The target is the antirestriction protein ArdR from Gallibacterium.

Target sequence: MYIETLMAIAQKFRENEQYQGGYVRIFQGRYIQAYGWSLNIGSAHSEKPGALLIGERPDDCYIAVGGNRCDGAEKWVRLTE

Starting nanobody sequence: DVQLVESGGGLVQAGGSLRLSCAASGFIFSFIYEYWGRQAPGKGREWVSDIVVSGGSTYYASSVKGRFTISRDNAKNTLYLQMNNLKPEDTALYYCVKLGVYGDTGLEVWGQGTQVTVSS

The two are predicted to dock like this:
């Protein structure tokens, strides 16, 4: 299950950077990697399409969709199984 | 080593239809997000439509909404773009992009594109 893999990447990032709760930001450029953390989801326009936010539960994970890479994404969509 | 191969492009008259396909060859990834983009001659790249693999949610640029339909065949792991009521302004190189994971590795994979030319 893809969400479990993403959550494992996010958990390693939380442990290394000593974050709790919130959302780990995954993908920056060409590679899948954790690159940031935020307490809140925020606006999809601040991210590019395909960016991921990974919370602490499988039903609290999101991907930015729509829009474009220049103006940002249109909205967040929940990753669901 | 994974490659995306687009097909289904060609020359079509305005009002016509085409169905684009994008298949992955080589290394097997678990894809999570896929989209079609296009680039007209002398212009920047434009996002056209995307799909979230796990939930099947789809989104469209306003310029193609109601005319284009994105879909996947999950068994073949192939992405499609059904393009109806084509207009000359739809002329572009259409390319697919897939975001995938394998183990703890992830990649954004790009196809080389397939040309769509719509004559007036």
């Amino acid at each position: 299950m893809y969400i479990e893999t993403l959550m494992a990447i996010a958990q390693k990032f939380r442990e290394n950077e000593q974050y709790q709760g919130g959302y780990v930001r995954i993908f920056q450029g060409r590679y899948i990697q954790a690159y940031g953390w935020s307490l809140n989801i925020g606006s999809a326009h601040s991210e590019k399409p395909g960016a991921l936010l990974i919370g602490e539960r499988p039903d609290d994970c999101y991907i930015a969709v729509g829009g474009n890479r220049c103006d940002g994404a249109e909205k967040w969509v929940r990753l669901t199984e | 080593d994974v490659q995306l191969v687009e097909s289904g492009g060609g020359l079509v008259q305005a009002g016509g239809s085409l169905r684009l396909s994008c298949a992955a060859s080589g290394f097997i990834f678990s894809f999570i997000y896929e989209y079609w983009g296009r680039q007209a001659p002398g212009k920047g790249r434009e996002w056209v439509s995307d799909i979230v693999v796990s939930g099947g949610s789809t989104y469209y640029a306003s310029s193609v909404k109601g005319r284009f339909t994105i879909s996947r065949d999950n068994a073949k792991n192939t992405l499609y773009l059904q393009m109806n009521n084509l207009k000359p302004e739809d002329t572009a190189l259409y390319y697919c992009v897939k975001l995938g994971v394998y183990g703890d590795t992830g990649l954004e994979v790009w196809g080389q594109g397939t040309q769509v030319t719509v004559s007036s």

Every structure and outcome here is a computed prediction, and none rests on a binding measurement.

## Candidate 1

What does F29S+E108D do, when binder F29 has no steady target contact and E108 forms a salt bridge with target R69?

It gives a poorer predicted binder than the start, which remains the working design. The candidate cannot be placed reliably on the target. The shorter aspartate may struggle to reach R69, though losing F29 could also reshape CDR1.

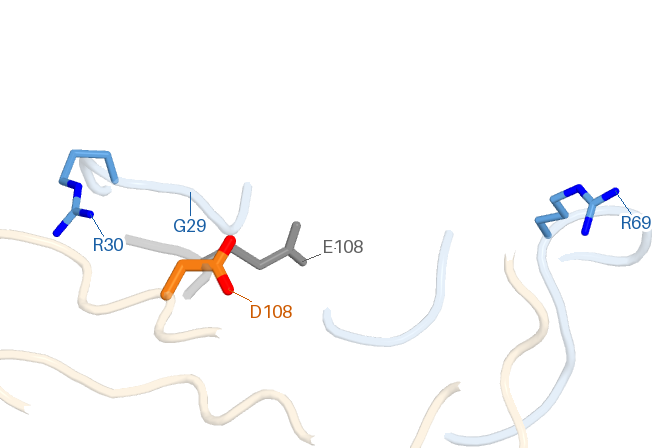
E108D is shown with the old side chain gray, the new one orange, and target G29, R30 and R69 blue. Throughout, dashed lines are the polar contacts of just the one model drawn; the discussion ignores those that don't recur across predictions.

## Candidate 2

Binder Y35 grazes target R69, and binder D50 hydrogen-bonds to the backbone of target G66. How does Y35L+D50Y fare?

This is a poorer predicted binder, with no dependable placement, and it is dropped. A bulky tyrosine may not fit where aspartate meets the target backbone, although Y35L could contribute.

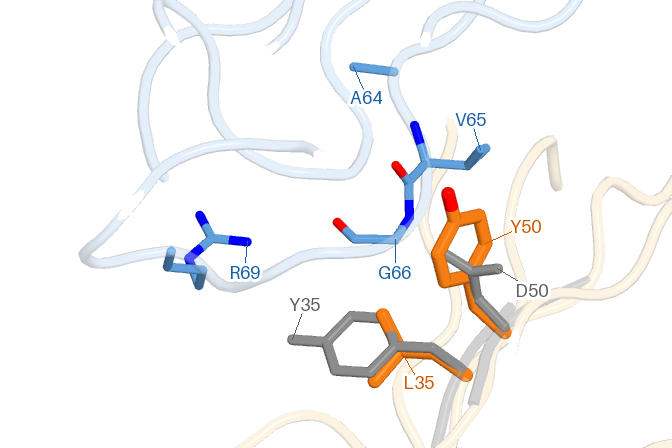
Y35L+D50Y is laid onto the working design's pose beside target A64, V65, G66 and R69.

## Candidate 3

What follows from Y33N+G100L, given that binder Y33 rests against target G50, I63 and V65, while binder G100 brushes target I32?

A poorer predicted binder follows, so the working design stays. Its contacts are uncertain, but a small, polar asparagine would probably cover this nonpolar patch less well than a ring.

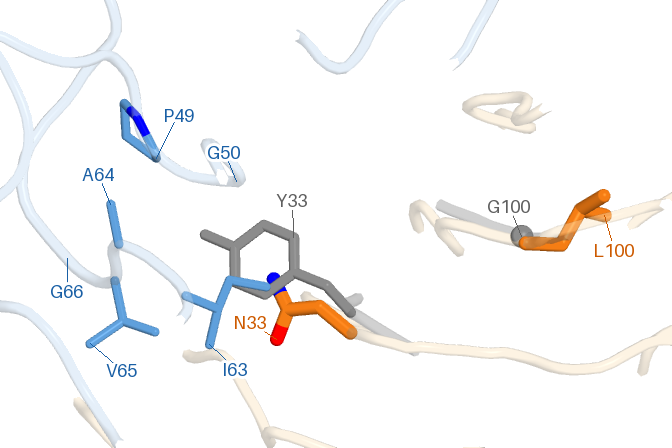
Y33N+G100L appears with target residues including G50, I63 and V65.

## Candidate 4

Binder S54 hydrogen-bonds to the backbone of target T80, and binder G106 lightly touches target Y31 and I32. What does S54P+G106N bring?

The pair makes a poorer predicted binder and is set aside. No trustworthy arrangement emerges. Proline lacks serine's hydroxyl and constrains the loop, which may matter, but the two effects cannot be separated.

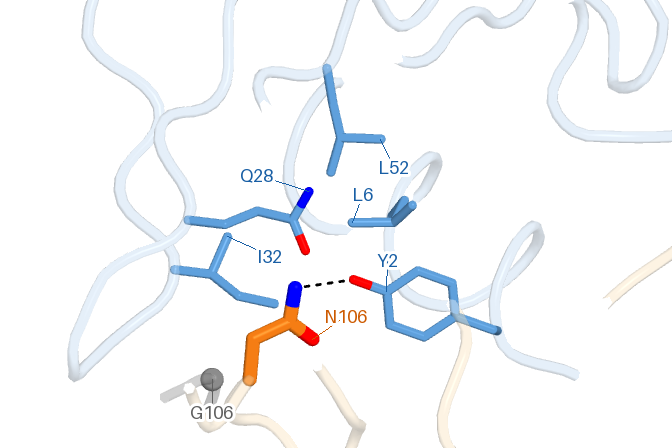
G106N is drawn with target Y2, L6, Q28, I32 and L52.

## Candidate 5

How does S30N+L107V compare, where binder S30 lies against target Y2 and binder L107 skims target R30 and I32?

It is a poorer predicted binder and is not kept. Its position on the target is unresolved, and the modest contacts of the old residues do not explain the loss.

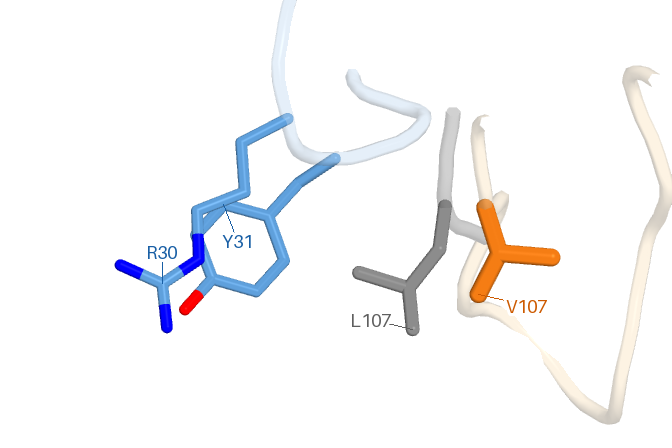
L107V is shown near target R30 and Y31.

## Candidate 6

S54N+E108D alters the binder residues that hydrogen-bond to the backbone of target T80 and pair with target R69. What is the result?

The candidate is a poorer predicted binder, leaving the working design unchanged. It has no reliable binding mode. Both polar contacts may depend on side-chain length; E108D has now appeared in two losses, though never alone.

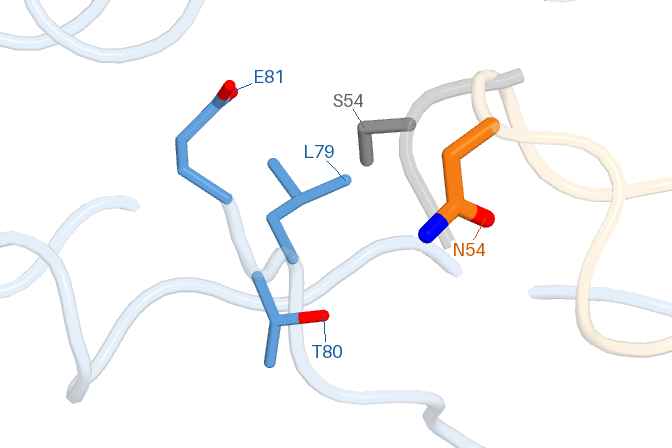
S54N is overlaid on the working design's pose next to target L79, T80 and E81.

## Candidate 7

Binder S30 contacts target Y2, while binder G106 only brushes target Y31 and I32. What happens with S30I+G106V?

This far better predicted binder becomes the working design. Binder I30 keeps the Y2 contact, while V106 settles against target I26 and makes a backbone hydrogen bond to target Q33. Elsewhere, binder S54 gains a hydrogen bond to target T80 and binder E108 meets target F27, though binder L99 loses target I32. The branched side chains plausibly bury more nonpolar surface, and valine may steady CDR3, but neither replacement can take sole credit.

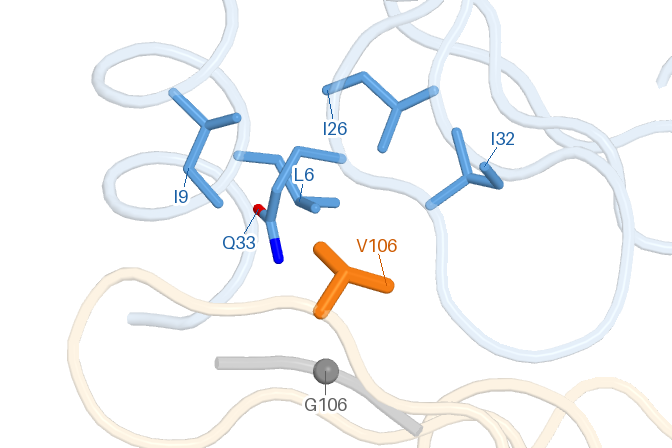
G106V is seen among target L6, I9, I26, I32 and Q33.

## Candidate 8

What about T105R+V106F? Binder T105 grazes target I9 and Q33, and binder V106 holds the contact with target I26 and the backbone bond to Q33.

The result is a far poorer predicted binder, and it is discarded. With no reliable placement, the cause is uncertain, but phenylalanine may be too large for the space valine fills.

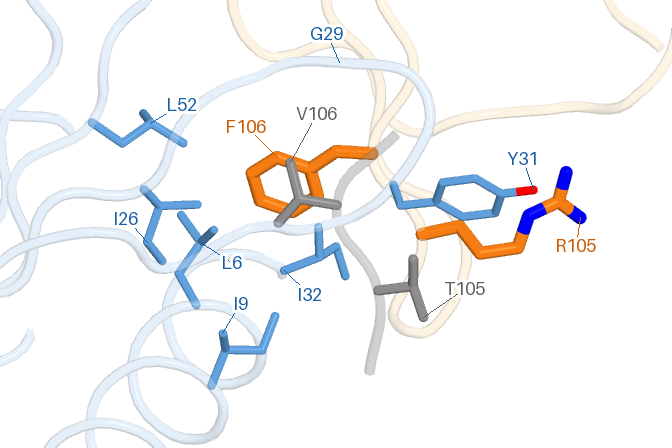
T105R+V106F is shown with target residues including L6, I9, I26 and L52.

## Candidate 9

Binder Y59 lies against target V65, G66, K75 and V77, and binder T105 just reaches target I9 and Q33. How does Y59W+T105I do?

It is a better predicted binder, and both replacements join the working design. Binder W59 covers target G66, G67 and E74 and hydrogen-bonds to E74, while binder I105 remains marginal. Tryptophan's broad ring suits exposed glycine backbone and carries a hydrogen-bond donor, so it seems the likelier contributor, though it is not tested alone.

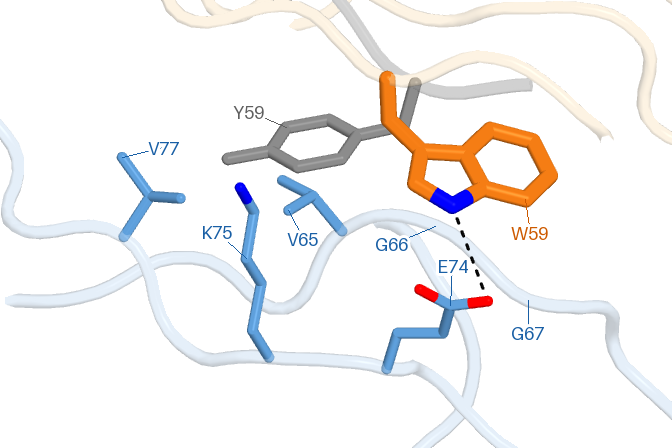
Y59W appears beside target V65, G66, G67, E74, K75 and V77.

## Candidate 10

What comes of D50E+T58L, with binder D50 bonded to the backbone of target G66 and binder T58 skimming target K75?

A far poorer predicted binder comes of it, and neither replacement stays. The complex is not dependably modelled. Glutamate preserves the charge, so charge alone may not suffice at position 50, although T58L could also be responsible.

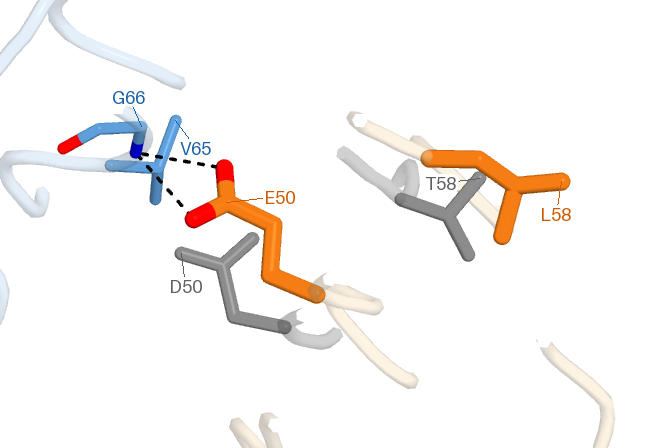
D50E+T58L is drawn with target V65 and G66.

## Candidate 11

Binder I32 contacts target Y2 and L52, while binder W59 covers target G66, G67 and E74 and bonds to E74. What does I32V+W59R do?

It yields a far poorer predicted binder and is dropped. The nanobody sits differently, with its V32 against target E4, M7 and A8. Binder R59 forms a salt bridge with target D59 but also presses against the like-charged target R57. Losing the ring and trimming isoleucine may undermine the original fit, and the new salt bridge apparently does not compensate.

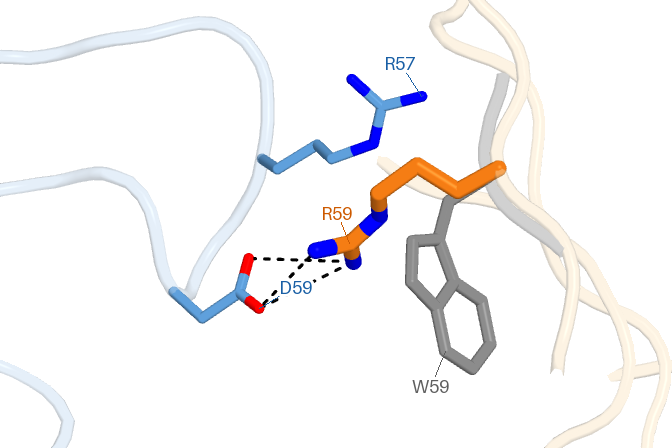
W59R is shown near target R57 and D59, with the old binder laid onto the new pose.

## Candidate 12

How does D50R+S57N fare, given binder D50's bond to the backbone of target G66 and binder S57's faint contact with target K75 and V77?

The working design stays, because this is a far poorer predicted binder. Its placement is uncertain. Arginine is long, positive and unable to accept a hydrogen bond as aspartate does, which may count for more than the change at 57.

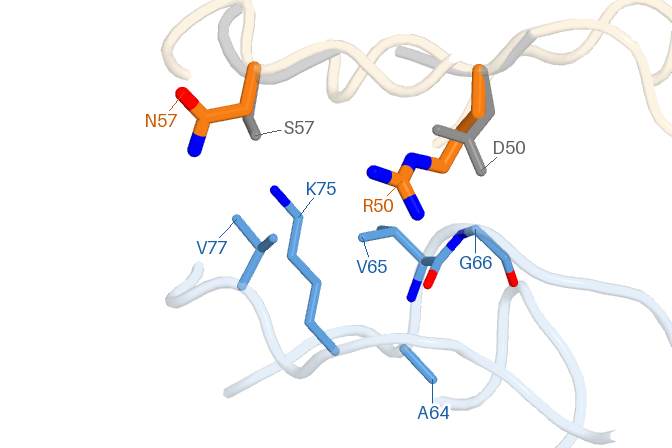
D50R+S57N is superimposed on the working design's pose near target residues including G66, K75 and V77.

## Candidate 13

D50Q+E108Q neutralizes two binder acids: D50, bonded to the backbone of target G66, and E108, which contacts target F27 and R30 and pairs with R69. What is the effect?

The candidate is a far poorer predicted binder and is set aside. Binder Q50 keeps the backbone bond, but Q108 loses the salt bridge and only grazes target Q28 and G29. The pose shifts, separating binder I32 from target L52 and binder Y33 from target P49 and V65. This suggests that the charge at 108 helps hold the nanobody in place, without ruling out an effect of D50Q.

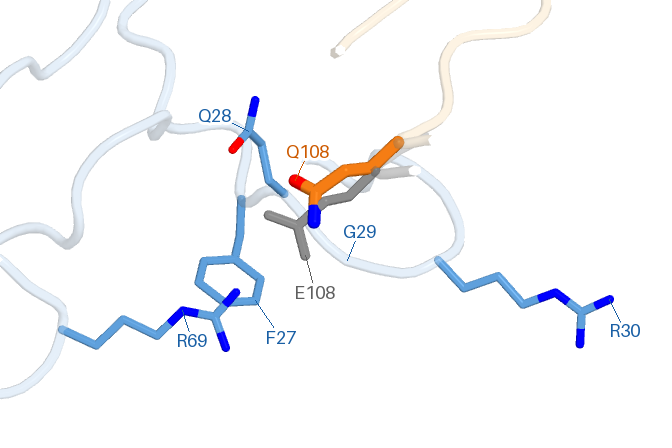
E108Q appears with target F27, Q28, G29, R30 and R69.

## Candidate 14

Binder I32 touches target Y2 and L52, and binder W59 spans target G66, G67 and E74. Where does I32L+W59E lead?

It leads to a far poorer predicted binder, which is not kept. No reliable pose is found. Glutamate removes the ring and its hydrogen-bond donor and may repel target E74; leucine's different shape could add to the cost.

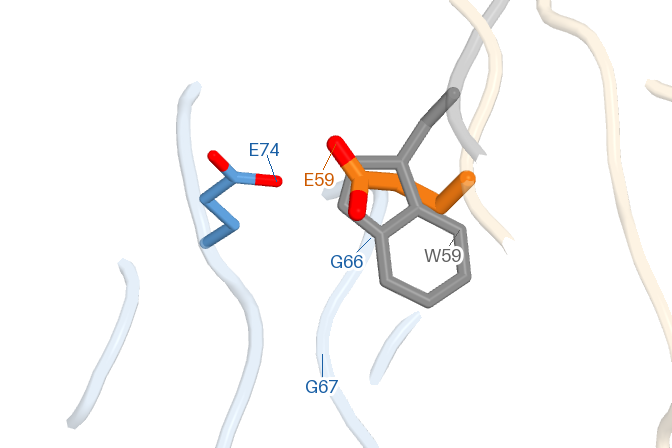
W59E is drawn beside target G66, G67 and E74.

## Candidate 15

What does I105R+L107Y change, when binder I105 only brushes target I9 and Q33, and binder L107 skims target R30?

It makes a better predicted binder and becomes the working design. Binder R105 now lies against target Q33, while binder Y107 grazes target F27. Binder I32 loses target L52, binder V106 loses target I26, and binder S54 loses a hydrogen bond to target Y2. Arginine's long, polar side chain may suit Q33, but these contacts do not fully explain the gain. Its acceptance here points to V106F as the likelier problem in candidate 8.

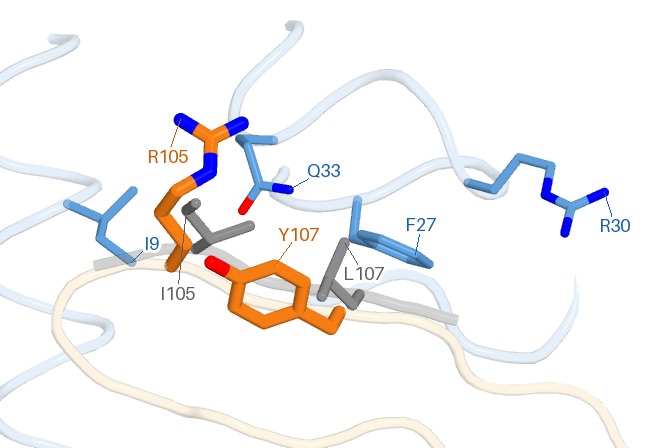
I105R+L107Y is shown with target I9, F27, R30 and Q33.

## Candidate 16

Binder Y33 rests on target G50, I63 and V65, and binder W59 on target G66, G67 and E74. How does Y33I+W59N compare?

It is a far poorer predicted binder, so the working design stands. The candidate cannot be positioned with confidence. Removing both rings probably sacrifices broad contacts that smaller side chains cannot supply.

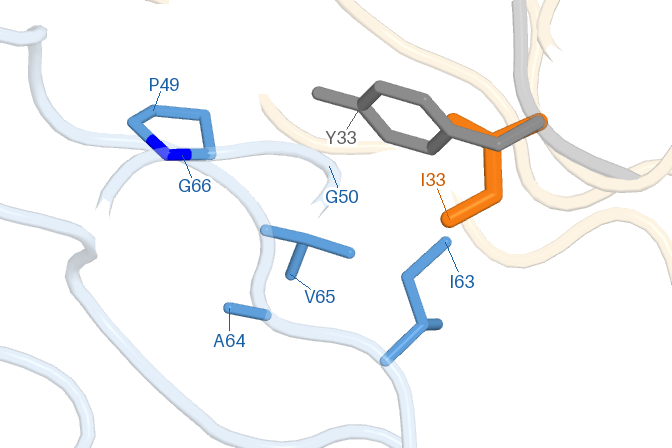
Y33I is laid onto the working design's pose by target residues including G50, I63 and V65.

## What the predictions favor

The best design is candidate 15, carrying S30I+Y59W+T105R+G106V+L107Y. It is a far better predicted binder than the start, with a confidently modelled interface.

Final sequence: DVQLVESGGGLVQAGGSLRLSCAASGFIFIFIYEYWGRQAPGKGREWVSDIVVSGGSTWYASSVKGRFTISRDNAKNTLYLQMNNLKPEDTALYYCVKLGVYGDRVYEVWGQGTQVTVSS

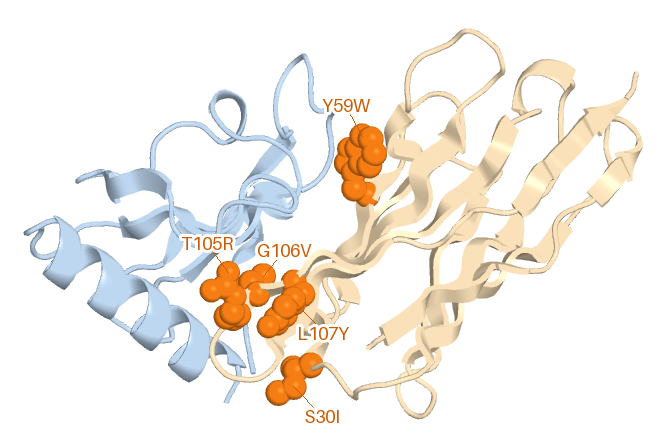
The final complex shows the target in pale blue and the binder in pale orange, with side chains that differ from the start as orange spheres.

The predictions favor aromatic rings at two binder positions: Y33 against target G50, I63 and V65, and W59 across target G66 and G67 with a hydrogen bond to E74. They also favor keeping three polar contacts: binder D50 to the backbone of target G66, binder S54 to target T80, and the salt bridge from binder E108 to target R69.

Mostly nonpolar contacts surround these. Binder I30, I32 and V101 gather around target Y2, binder V52 meets target I63 and V77, and the binder's framework W47 lies against target P49 and R69. Binder L99 and V106 contact target F27, with V106 also reaching target L52 and bonding through its backbone to target Q33. At the margin, binder positions 105 and 107 accept the larger arginine and tyrosine.

Because replacements come in pairs, advice on any one position is an inference. With that limit, the predictions argue against removing the rings at 33 and 59, replacing D50 or S54, shortening or neutralizing E108, and putting a bulky ring at 106.